Fitting an antibody to the helices and loops of YhcF

This site on YhcF, a GntR-family DNA-binding transcriptional regulator from Cellulomonas sp. SLBN-39, mixes greasy side chains with glutamines, charged groups and exposed backbone. Covering the greasy parts pays, but polar groups buried along the way need new hydrogen-bond partners. Our binder, an antibody Fv, has to manage both. All structures and binding effects here are computed, not measured.

Target: MPVYEQIRGQVAGLVQIGVLRGGERLPSVRALASDLGVAVNTVARAYQELQAGGYVVTSRRGGTQVVGSPPTHDLGPVREAAAVLARRARDLGVDADSVHAFVAEAIRLEEAADGS

Starting antibody: VH: QVQLVQSGAEVKKPGASVKLSCKASGYTFTDYYIHWVRQAPGQSLEWLGWIEPEDGETQYSQKFQDRVTITRDTSARTSYMELSSLRSGDTAVYFCARLYNNLFYTYLDYWGKGTLVTVSS VL: DIQMTQSPDSLAVSLGERATINCKSSQSLVSWLYGKNALAWYQQKPGQPPKVLIYWASNRLSGVPDRFSASGSGTDFTLTISSLQAADVAVYYCHQHKNRTSTFGQGTKVEIK

Folding the sequences together gives this model.
């Protein structure tokens, strides 16, 4: 799966589960490309496809924002698991950056266990 | 099994050019950036640049941008690095490495074994 | 390009003791994504290519021993080996990926005292 498609799917997923809320501003294409260490066009493609999918809008002055009523899925069980994780992390003093890394690594291990 | 297989050792004279290859297997070549990194004997790692293999976009180190060209052939699943105007200070092992990158990860996960380039008169 | 400076250049530590390696960047490595820092740590043993240990400044890859930990934010970062093992004798590099570029520190050689 190309890097731009991975970014697109991951941002869409964050919108679908409510981590990125309606009206929330995304970083500029250049800022995210800088943060991820990838080509500007890689992020630009991801943002274009997010807009085509109805997740974000781009304005010439306002940059890129999550749409007011974005597409969502019934992710109740996943949201409940995330709330438990967040509560445990707070109780143990684990910062948000570490929590996101734990989740990302867990997903990577699940993908490896599924073969390919 | 992911593999990056690099071309064999090269001996060059000052002023010449060298073109090294890095053949990928075990994964979809166009899904991952390739970085080129060199290491002179007993010295630190030095980044040369990266290539996005689907469309061929590159980024180069400021130090090398006038002498380095990174390309790829997607049908051969191979990246190339060419360094021109060689000098003795370019004697090094040249690595290629695959970037595992998305919103949540950024690191060089698989490396080739390296190609020794020796520049001597 | 962002400059990366490690200290010390070399470090001799008794088996079972703590080894600490510092890395400083010429610019902030803080990113938008959840306050992450665009820094990784690599281990390189003689005759081998580097191997990643830590990504996004503090996240240990699966299979990396628990004695490796890392912290830091902004411009100052630290890799710690809490109890040095013989297998940890290597050169360690910090690596930044901010601004679509990539830069390695000069390396820190860790030896047994």
């Amino acid at each position: 799966m190309p890097v731009y498609e991975q970014i697109r799917g991951q941002v869409a997923g964050l919108v679908q589960i409510g981590v990125l809320r309606g009206g929330e501003r995304l970083p500029s294409v250049r800022a995210l490309a800088s943060d991820l260490g990838v080509a500007v066009n890689t992020v630009a493609r991801a943002y274009q496809e997010l807009q085509a999918g109805g997740y974000v809008v781009t304005s010439r002055r306002g940059g890129t924002q999550v749409v007011g009523s974005p597409p969502t899925h019934d992710l109740g069980p996943v949201r409940e698991a995330a709330a438990v994780l967040a509560r445990r992390a707070r109780d143990l003093g684990v910062d948000a950056d570490s929590v996101h890394a734990f989740v990302a690594e867990a997903i990577r291990l699940e993908e490896a266990a599924d073969g390919s | 099994q992911v593999q990056l297989v690099q071309s064999g050792a090269e001996v060059k004279k000052p002023g010449a050019s060298v073109k090294l290859s890095c053949k990928a297997s075990g994964y979809t070549f166009t899904d991952y950036y390739i970085h080129w990194v060199r290491q002179a004997p007993g010295q630190s790692l030095e980044w040369l640049g990266w290539i996005e293999p689907e469309d061929g976009e590159t980024q180069y180190s400021q130090k090398f941008q006038d002498r380095v060209t990174i390309t790829r052939d997607t049908s051969a699943r191979t990246s190339y690095m060419e360094l021109s105007s060689l000098r003795s200070g370019d004697t090094a092992v040249y690595f290629c490495a695959r970037l595992y990158n998305n919103l949540f990860y950024t690191y060089l996960d698989y490396w080739g074994k390296g190609t020794l380039v020796t520049v001597s008169s | 390009d962002i400059q990366m400076t490690q200290s010390p250049d070399s470090l001799a530590v008794s088996l079972g003791e703590r080894a600490t390696i510092n890395c400083k960047s010429s610019q902030s490595l803080v990113s938008w994504l959840y306050g992450k820092n665009a820094l990784a740590w690599y281990q390189q043993k003689p005759g081998q290519p580097p191997k990643v240990l830590i990504y996004w400044a503090s996240n240990r890859l699966s299979g990396v021993p628990d004695r490796f930990s890392a912290s830091g934010s902004g411009t100052d970062f630290t890799l710690t080996i809490s109890s040095l093992q013989a297998a940890d004798v290597a050169v360690y590099y910090c690596h930044q990926h901010k601004n679509r570029t990539s830069t390695f520190g000069q390396g820190t050689k860790v030896e047994i005292k």

Numbering runs sequentially along each chain. Antibody residues carry VH or VL, and all others are the target's. Each variant is compared with the reference, the best design so far.

What do VH Y105->F and VL H97->Q do? Result: predicted binding is reduced. In the reference, VH Y105 in CDR-H3 hydrogen-bonds to the backbone of target A104 and E105, while VL H97 in CDR-L3 bonds to the D35 backbone and rests against L36. Losing the hydroxyl or the histidine ring could matter, but the variant cannot be placed reliably.

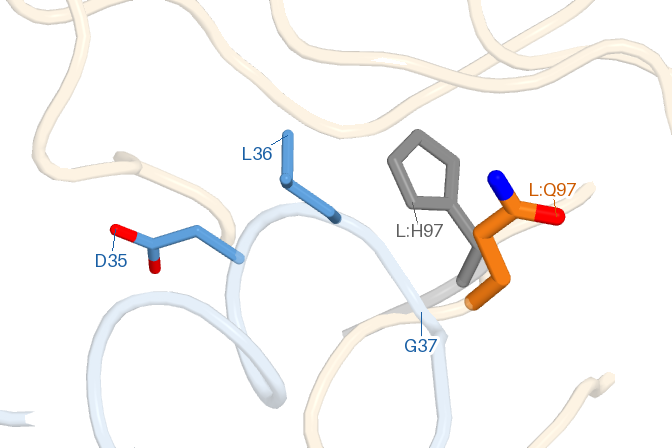
VL H97->Q laid onto the earlier pose by target D35, L36 and G37, with the old side chain gray, the new one orange and the target blue. These views use one predicted model apiece and draw its polar contacts as dashes; the text follows the consensus of the predictions, so the two can differ.

How about VH L103->I with VL N59->G? Result: the predicted effect is negative. VH L103 lies against target Q10 and V11, its backbone bonding to Q10, and VL N59 in CDR-L2 touches A101. Isoleucine branches nearer the backbone and glycine has no side chain, so either might loosen the fit, though the new pose is uncertain.

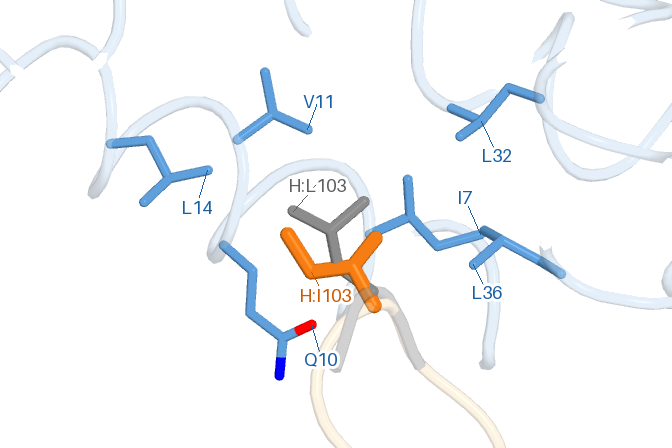
VH L103->I with target I7, Q10, V11, L14, L32 and L36.

Next, what of VH E57->T and VH N102->V? Result: this is a much poorer predicted binder. VH E57 in CDR-H2 touches target A39, and VH N102 nestles against Q6 and Q10, hydrogen-bonding to Q6. Valine cannot supply that side-chain bond, a plausible cost, but no dependable structure emerges.

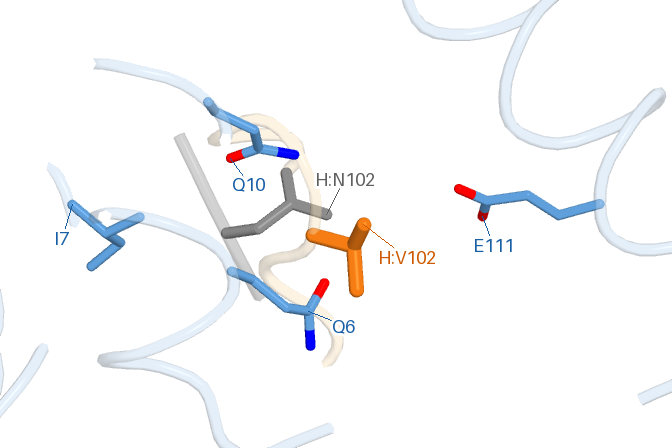
VH N102->V laid onto the earlier pose near target Q6, I7, Q10 and E111.

What if VL H97->Q comes with VH T106->S? Result: the pair is expected to hurt. VH T106 only grazes target L36, whereas VL H97 engages both D35 and L36. The glutamine now appears in two weaker variants, making it the suspect, although it is never tested alone and this pose is also unresolved.

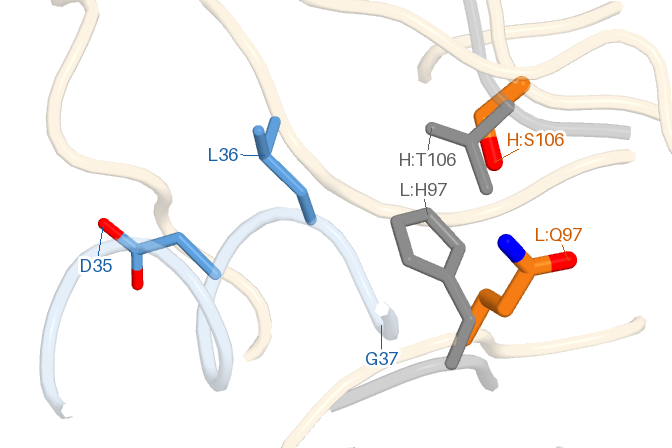
VL H97->Q and VH T106->S beside target D35, L36 and G37.

How does VH E52->D fare with VL H97->Y? Result: predicted binding is sharply reduced. VH E52 just brushes target T42, and aspartate is shorter. Tyrosine is longer than histidine and may not reproduce its bond to the D35 backbone. Without a trustworthy pose, both explanations are guesses.

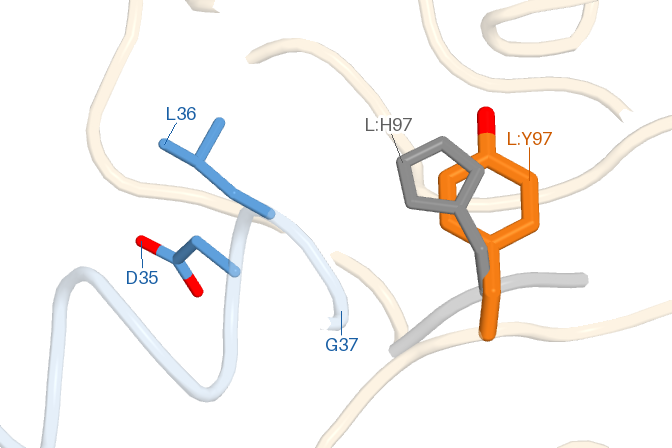
VL H97->Y beside target D35, L36 and G37.

What happens with VH Y33->R and VH N101->W? Result: the variant is far less likely to bind, by the model. VH Y33 in CDR-H1 covers target V3 and V38 and hydrogen-bonds to T42 and the A39 backbone. VH N101 bonds to the L36 backbone. Charge beside valines and bulk in place of a small amide could both disrupt this, and the model finds no convincing placement.

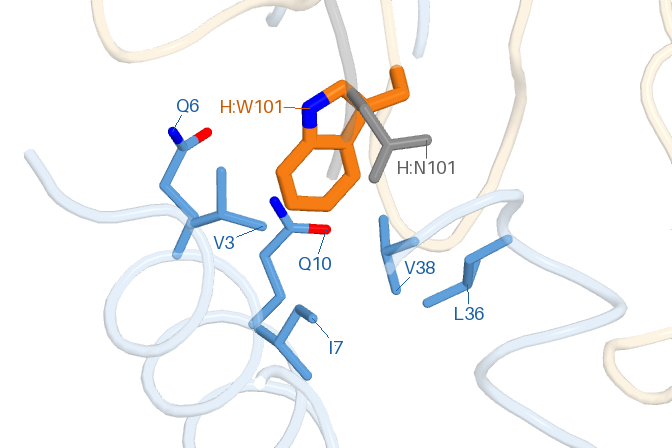
VH N101->W among target V3, Q6, I7, Q10, L36 and V38.

And VH T106->N together with VL Y34->F? Result: predicted binding is improved. Where threonine skimmed target L36, VH N106 hydrogen-bonds to its backbone. In CDR-L1, tyrosine hardly reached V19, but VL F34 settles against L14 and V19. VL K98 also gains packing on D35. An amide for backbone and a bare ring for greasy side chains both make sense, though their shares are unknown. This becomes the reference.

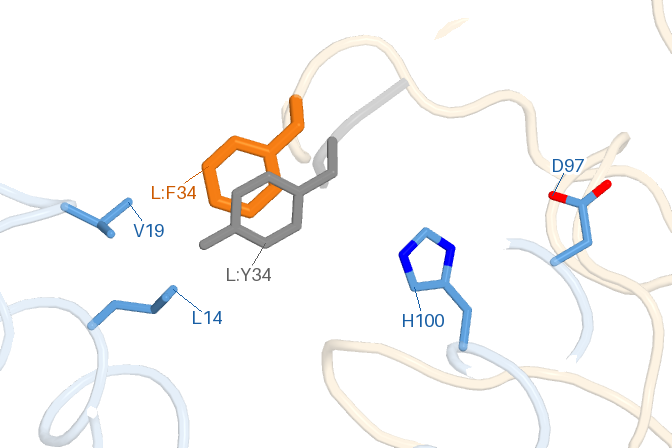
VL Y34->F with target L14, V19, D97 and H100.

What comes of VL W56->Y and VL R60->H? Result: predicted binding is essentially unchanged. The tryptophan leans on target L36, while the smaller tyrosine scarcely reaches it, and VL H97 loses its bond to the D35 backbone. Neither residue at VL 60 holds a steady contact. The contacts do not explain why these losses are tolerated, and the reference stays.

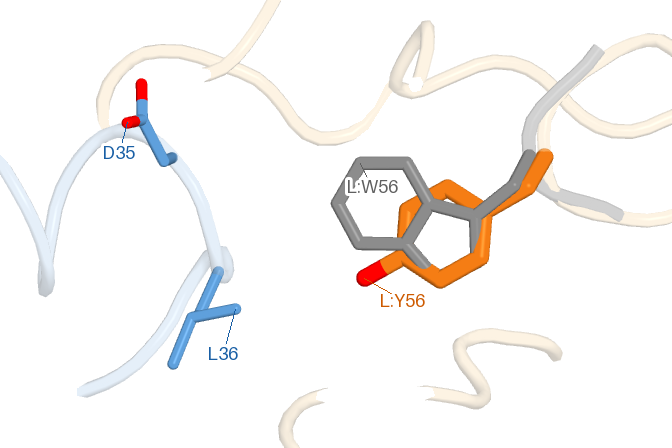
VL W56->Y near target D35 and L36.

What is the effect of VH D31->R with VL L61->Y? Result: the variant is a poorer predicted binder. VH D31 bonds to the backbone of target M1 and touches M1 and P2, whereas arginine keeps only the M1 packing. VL Y61 reaches R108, where leucine had no lasting contact. That gain may not repay the lost grip on the target's N-terminus.

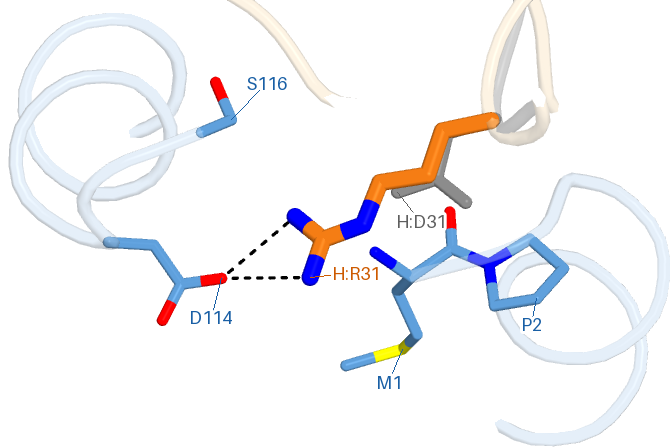
VH D31->R with target M1, P2, D114 and S116.

How do VH F104->L and VH Y105->R play out? Result: the predicted effect is strongly negative. VH F104 sits on target Q10 and L14, but leucine meets I7 and L36 instead. VH Y105, by now only brushing I107, gives way to an arginine with no stable partner. The pose moves, and VH N102 loses Q6 and Q10, despite new bonds from VH E57 and VH N101. The two rings may help position CDR-H3.

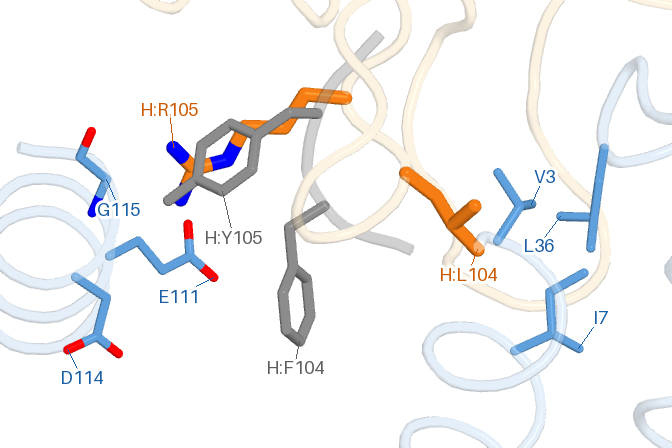
VH F104->L and VH Y105->R, with the old binder laid onto the new pose, near target V3, I7, L36, E111, D114 and G115.

What about VH Y32->L plus VH F104->Y? Result: the pair is expected to help. VH L32 lightly touches target V3 and Q6, where tyrosine had no steady contact. VH Y104 keeps a ring on Q10 but gives up L14. Nearby, VH D31 gains a backbone-to-backbone bond with V3, and VH N101 packs against V3. Closer seating on this helix may be the benefit, and both replacements join the reference.

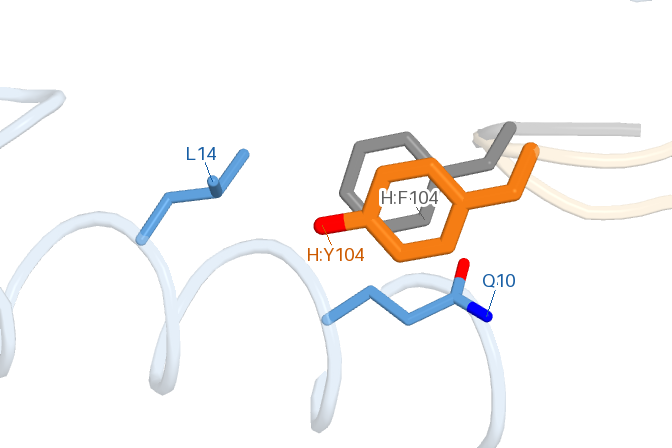
VH F104->Y beside target Q10 and L14.

Where do VL A38->V and VL L61->A lead? Result: predicted binding is greatly reduced. VL A38 skims target D35, valine loses that touch, and VL 61 stays out of steady contact. VL S31 gains a bond to D35, but VH N101 leaves V3 and VH N102 leaves Q10. These distant losses suggest an indirect effect, perhaps through loop shape.

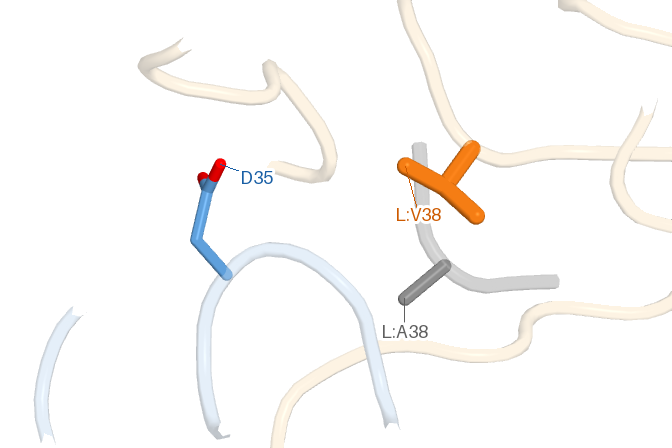
VL A38->V near target D35.

Do VH L99->M and VL N59->T change anything? Result: the variant is a better predicted binder. Neither position steadily contacts the target, in the reference or afterwards. Elsewhere, the VH D31 backbone bonds to Q6 instead of V3, VH E54 takes over packing on P2, and VH N101 trades V3 packing for a bond to the L36 backbone. The loops may settle differently, but direct contacts do not explain the gain. Both replacements are carried forward.

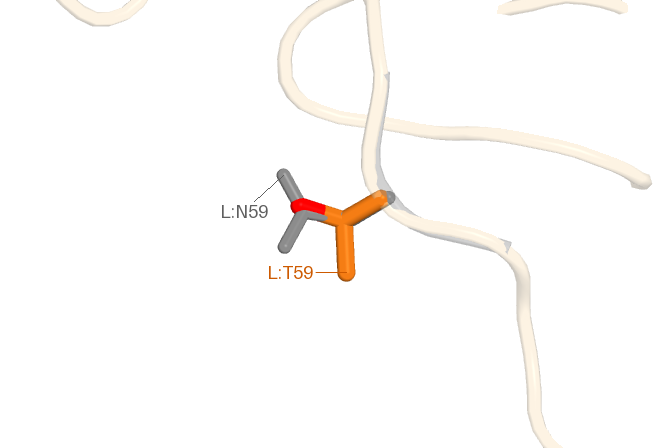
VL N59->T, with the old binder laid onto the new pose and no target residue close enough to draw.

What follows from VH N106->Y and VL H97->K? Result: the pair is expected to hurt badly. VH Y106 packs on target L36 and bonds to the D35 backbone, abandoning asparagine's bond to the L36 backbone. VL K97 bonds to the G37 backbone, giving up histidine's hold on D35 and L36. The antibody shifts, and VH N101 also loses its L36 bond. Although new bonds form, the longer side chains seem to fit this helix end poorly.

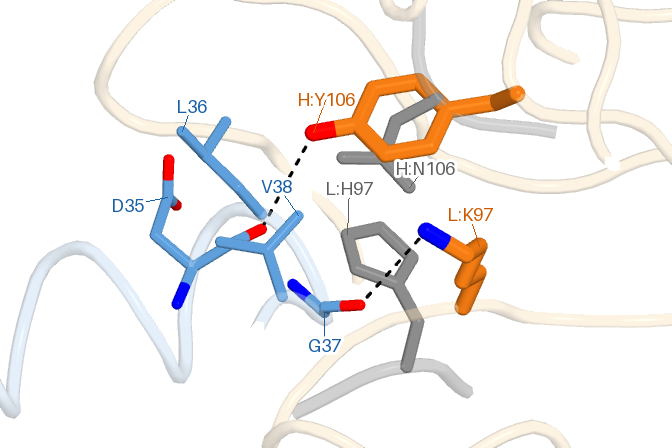
VL H97->K and VH N106->Y with target D35, L36, G37 and V38.

How does VH Y33->R behave alongside VL S31->G? Result: binding is much less likely, by the model. Arginine removes the ring and hydroxyl serving target V3, V38, A39 and T42, and glycine removes the serine side chain beside D35. No reliable pose is found. Both variants containing VH R33 fare badly, which points to the tyrosine without isolating it.

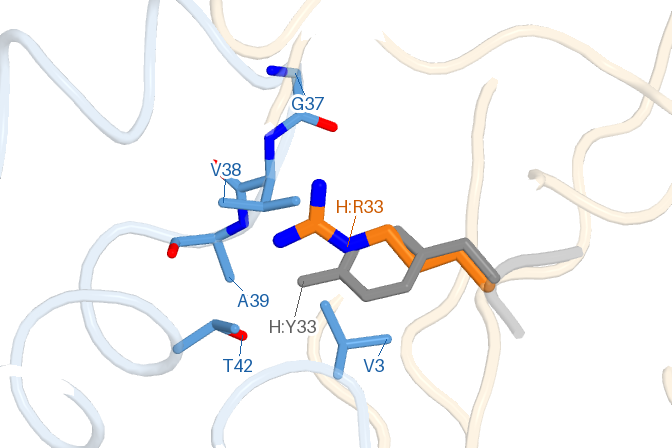
VH Y33->R laid onto the earlier pose among target V3, G37, V38, A39 and T42.

The best design overall carries VH Y32->L, L99->M, F104->Y and T106->N, with VL Y34->F and N59->T. It is a far better predicted binder than the start, and its interface is modelled with confidence.

Final antibody: VH: QVQLVQSGAEVKKPGASVKLSCKASGYTFTDLYIHWVRQAPGQSLEWLGWIEPEDGETQYSQKFQDRVTITRDTSARTSYMELSSLRSGDTAVYFCARMYNNLYYNYLDYWGKGTLVTVSS VL: DIQMTQSPDSLAVSLGERATINCKSSQSLVSWLFGKNALAWYQQKPGQPPKVLIYWASTRLSGVPDRFSASGSGTDFTLTISSLQAADVAVYYCHQHKNRTSTFGQGTKVEIK

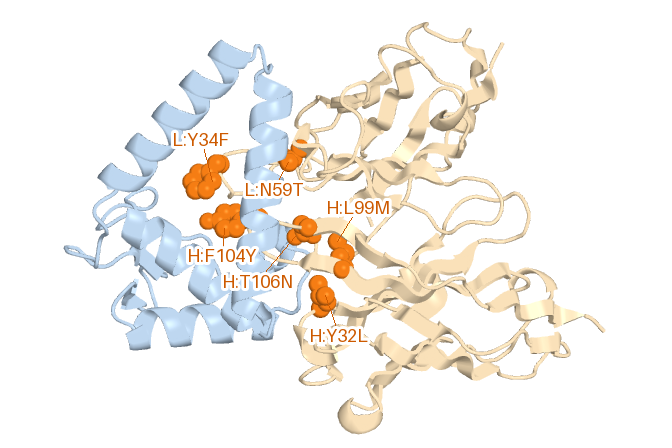
The final complex, with the target pale blue, the binder pale orange and side chains that differ from the start as orange spheres.

So what does this target want? The predictions favor compact polar side chains around the helix end from S34 to G37. VH N101, VH N106 and VL H97 bond to its backbone, VL N99 holds S34, and VL K98 forms a salt bridge with D35. On the first helix, they favor an amide at VH 102 for Q6 and Q10, leucine at VH 103 for I7 and V11, and a ring at VH 104 over Q10, with VH D31 holding M1.

Aromatic side chains cover the greasy patches: VH Y33 on V3 and V38, VH W50 on V38 and A39, VL W32 on L20, L26, P27 and L32, and VL F34 on L14 and V19. Since replacements come in pairs, each preference is an inference. The predictions argue against arginine at VH 31, 33 or 105, bulky rings at VH 101 or 106, and glutamine, tyrosine or lysine at VL 97. They also caution against assuming that positions with little target contact, such as VL 38 and VL 61, are free to change.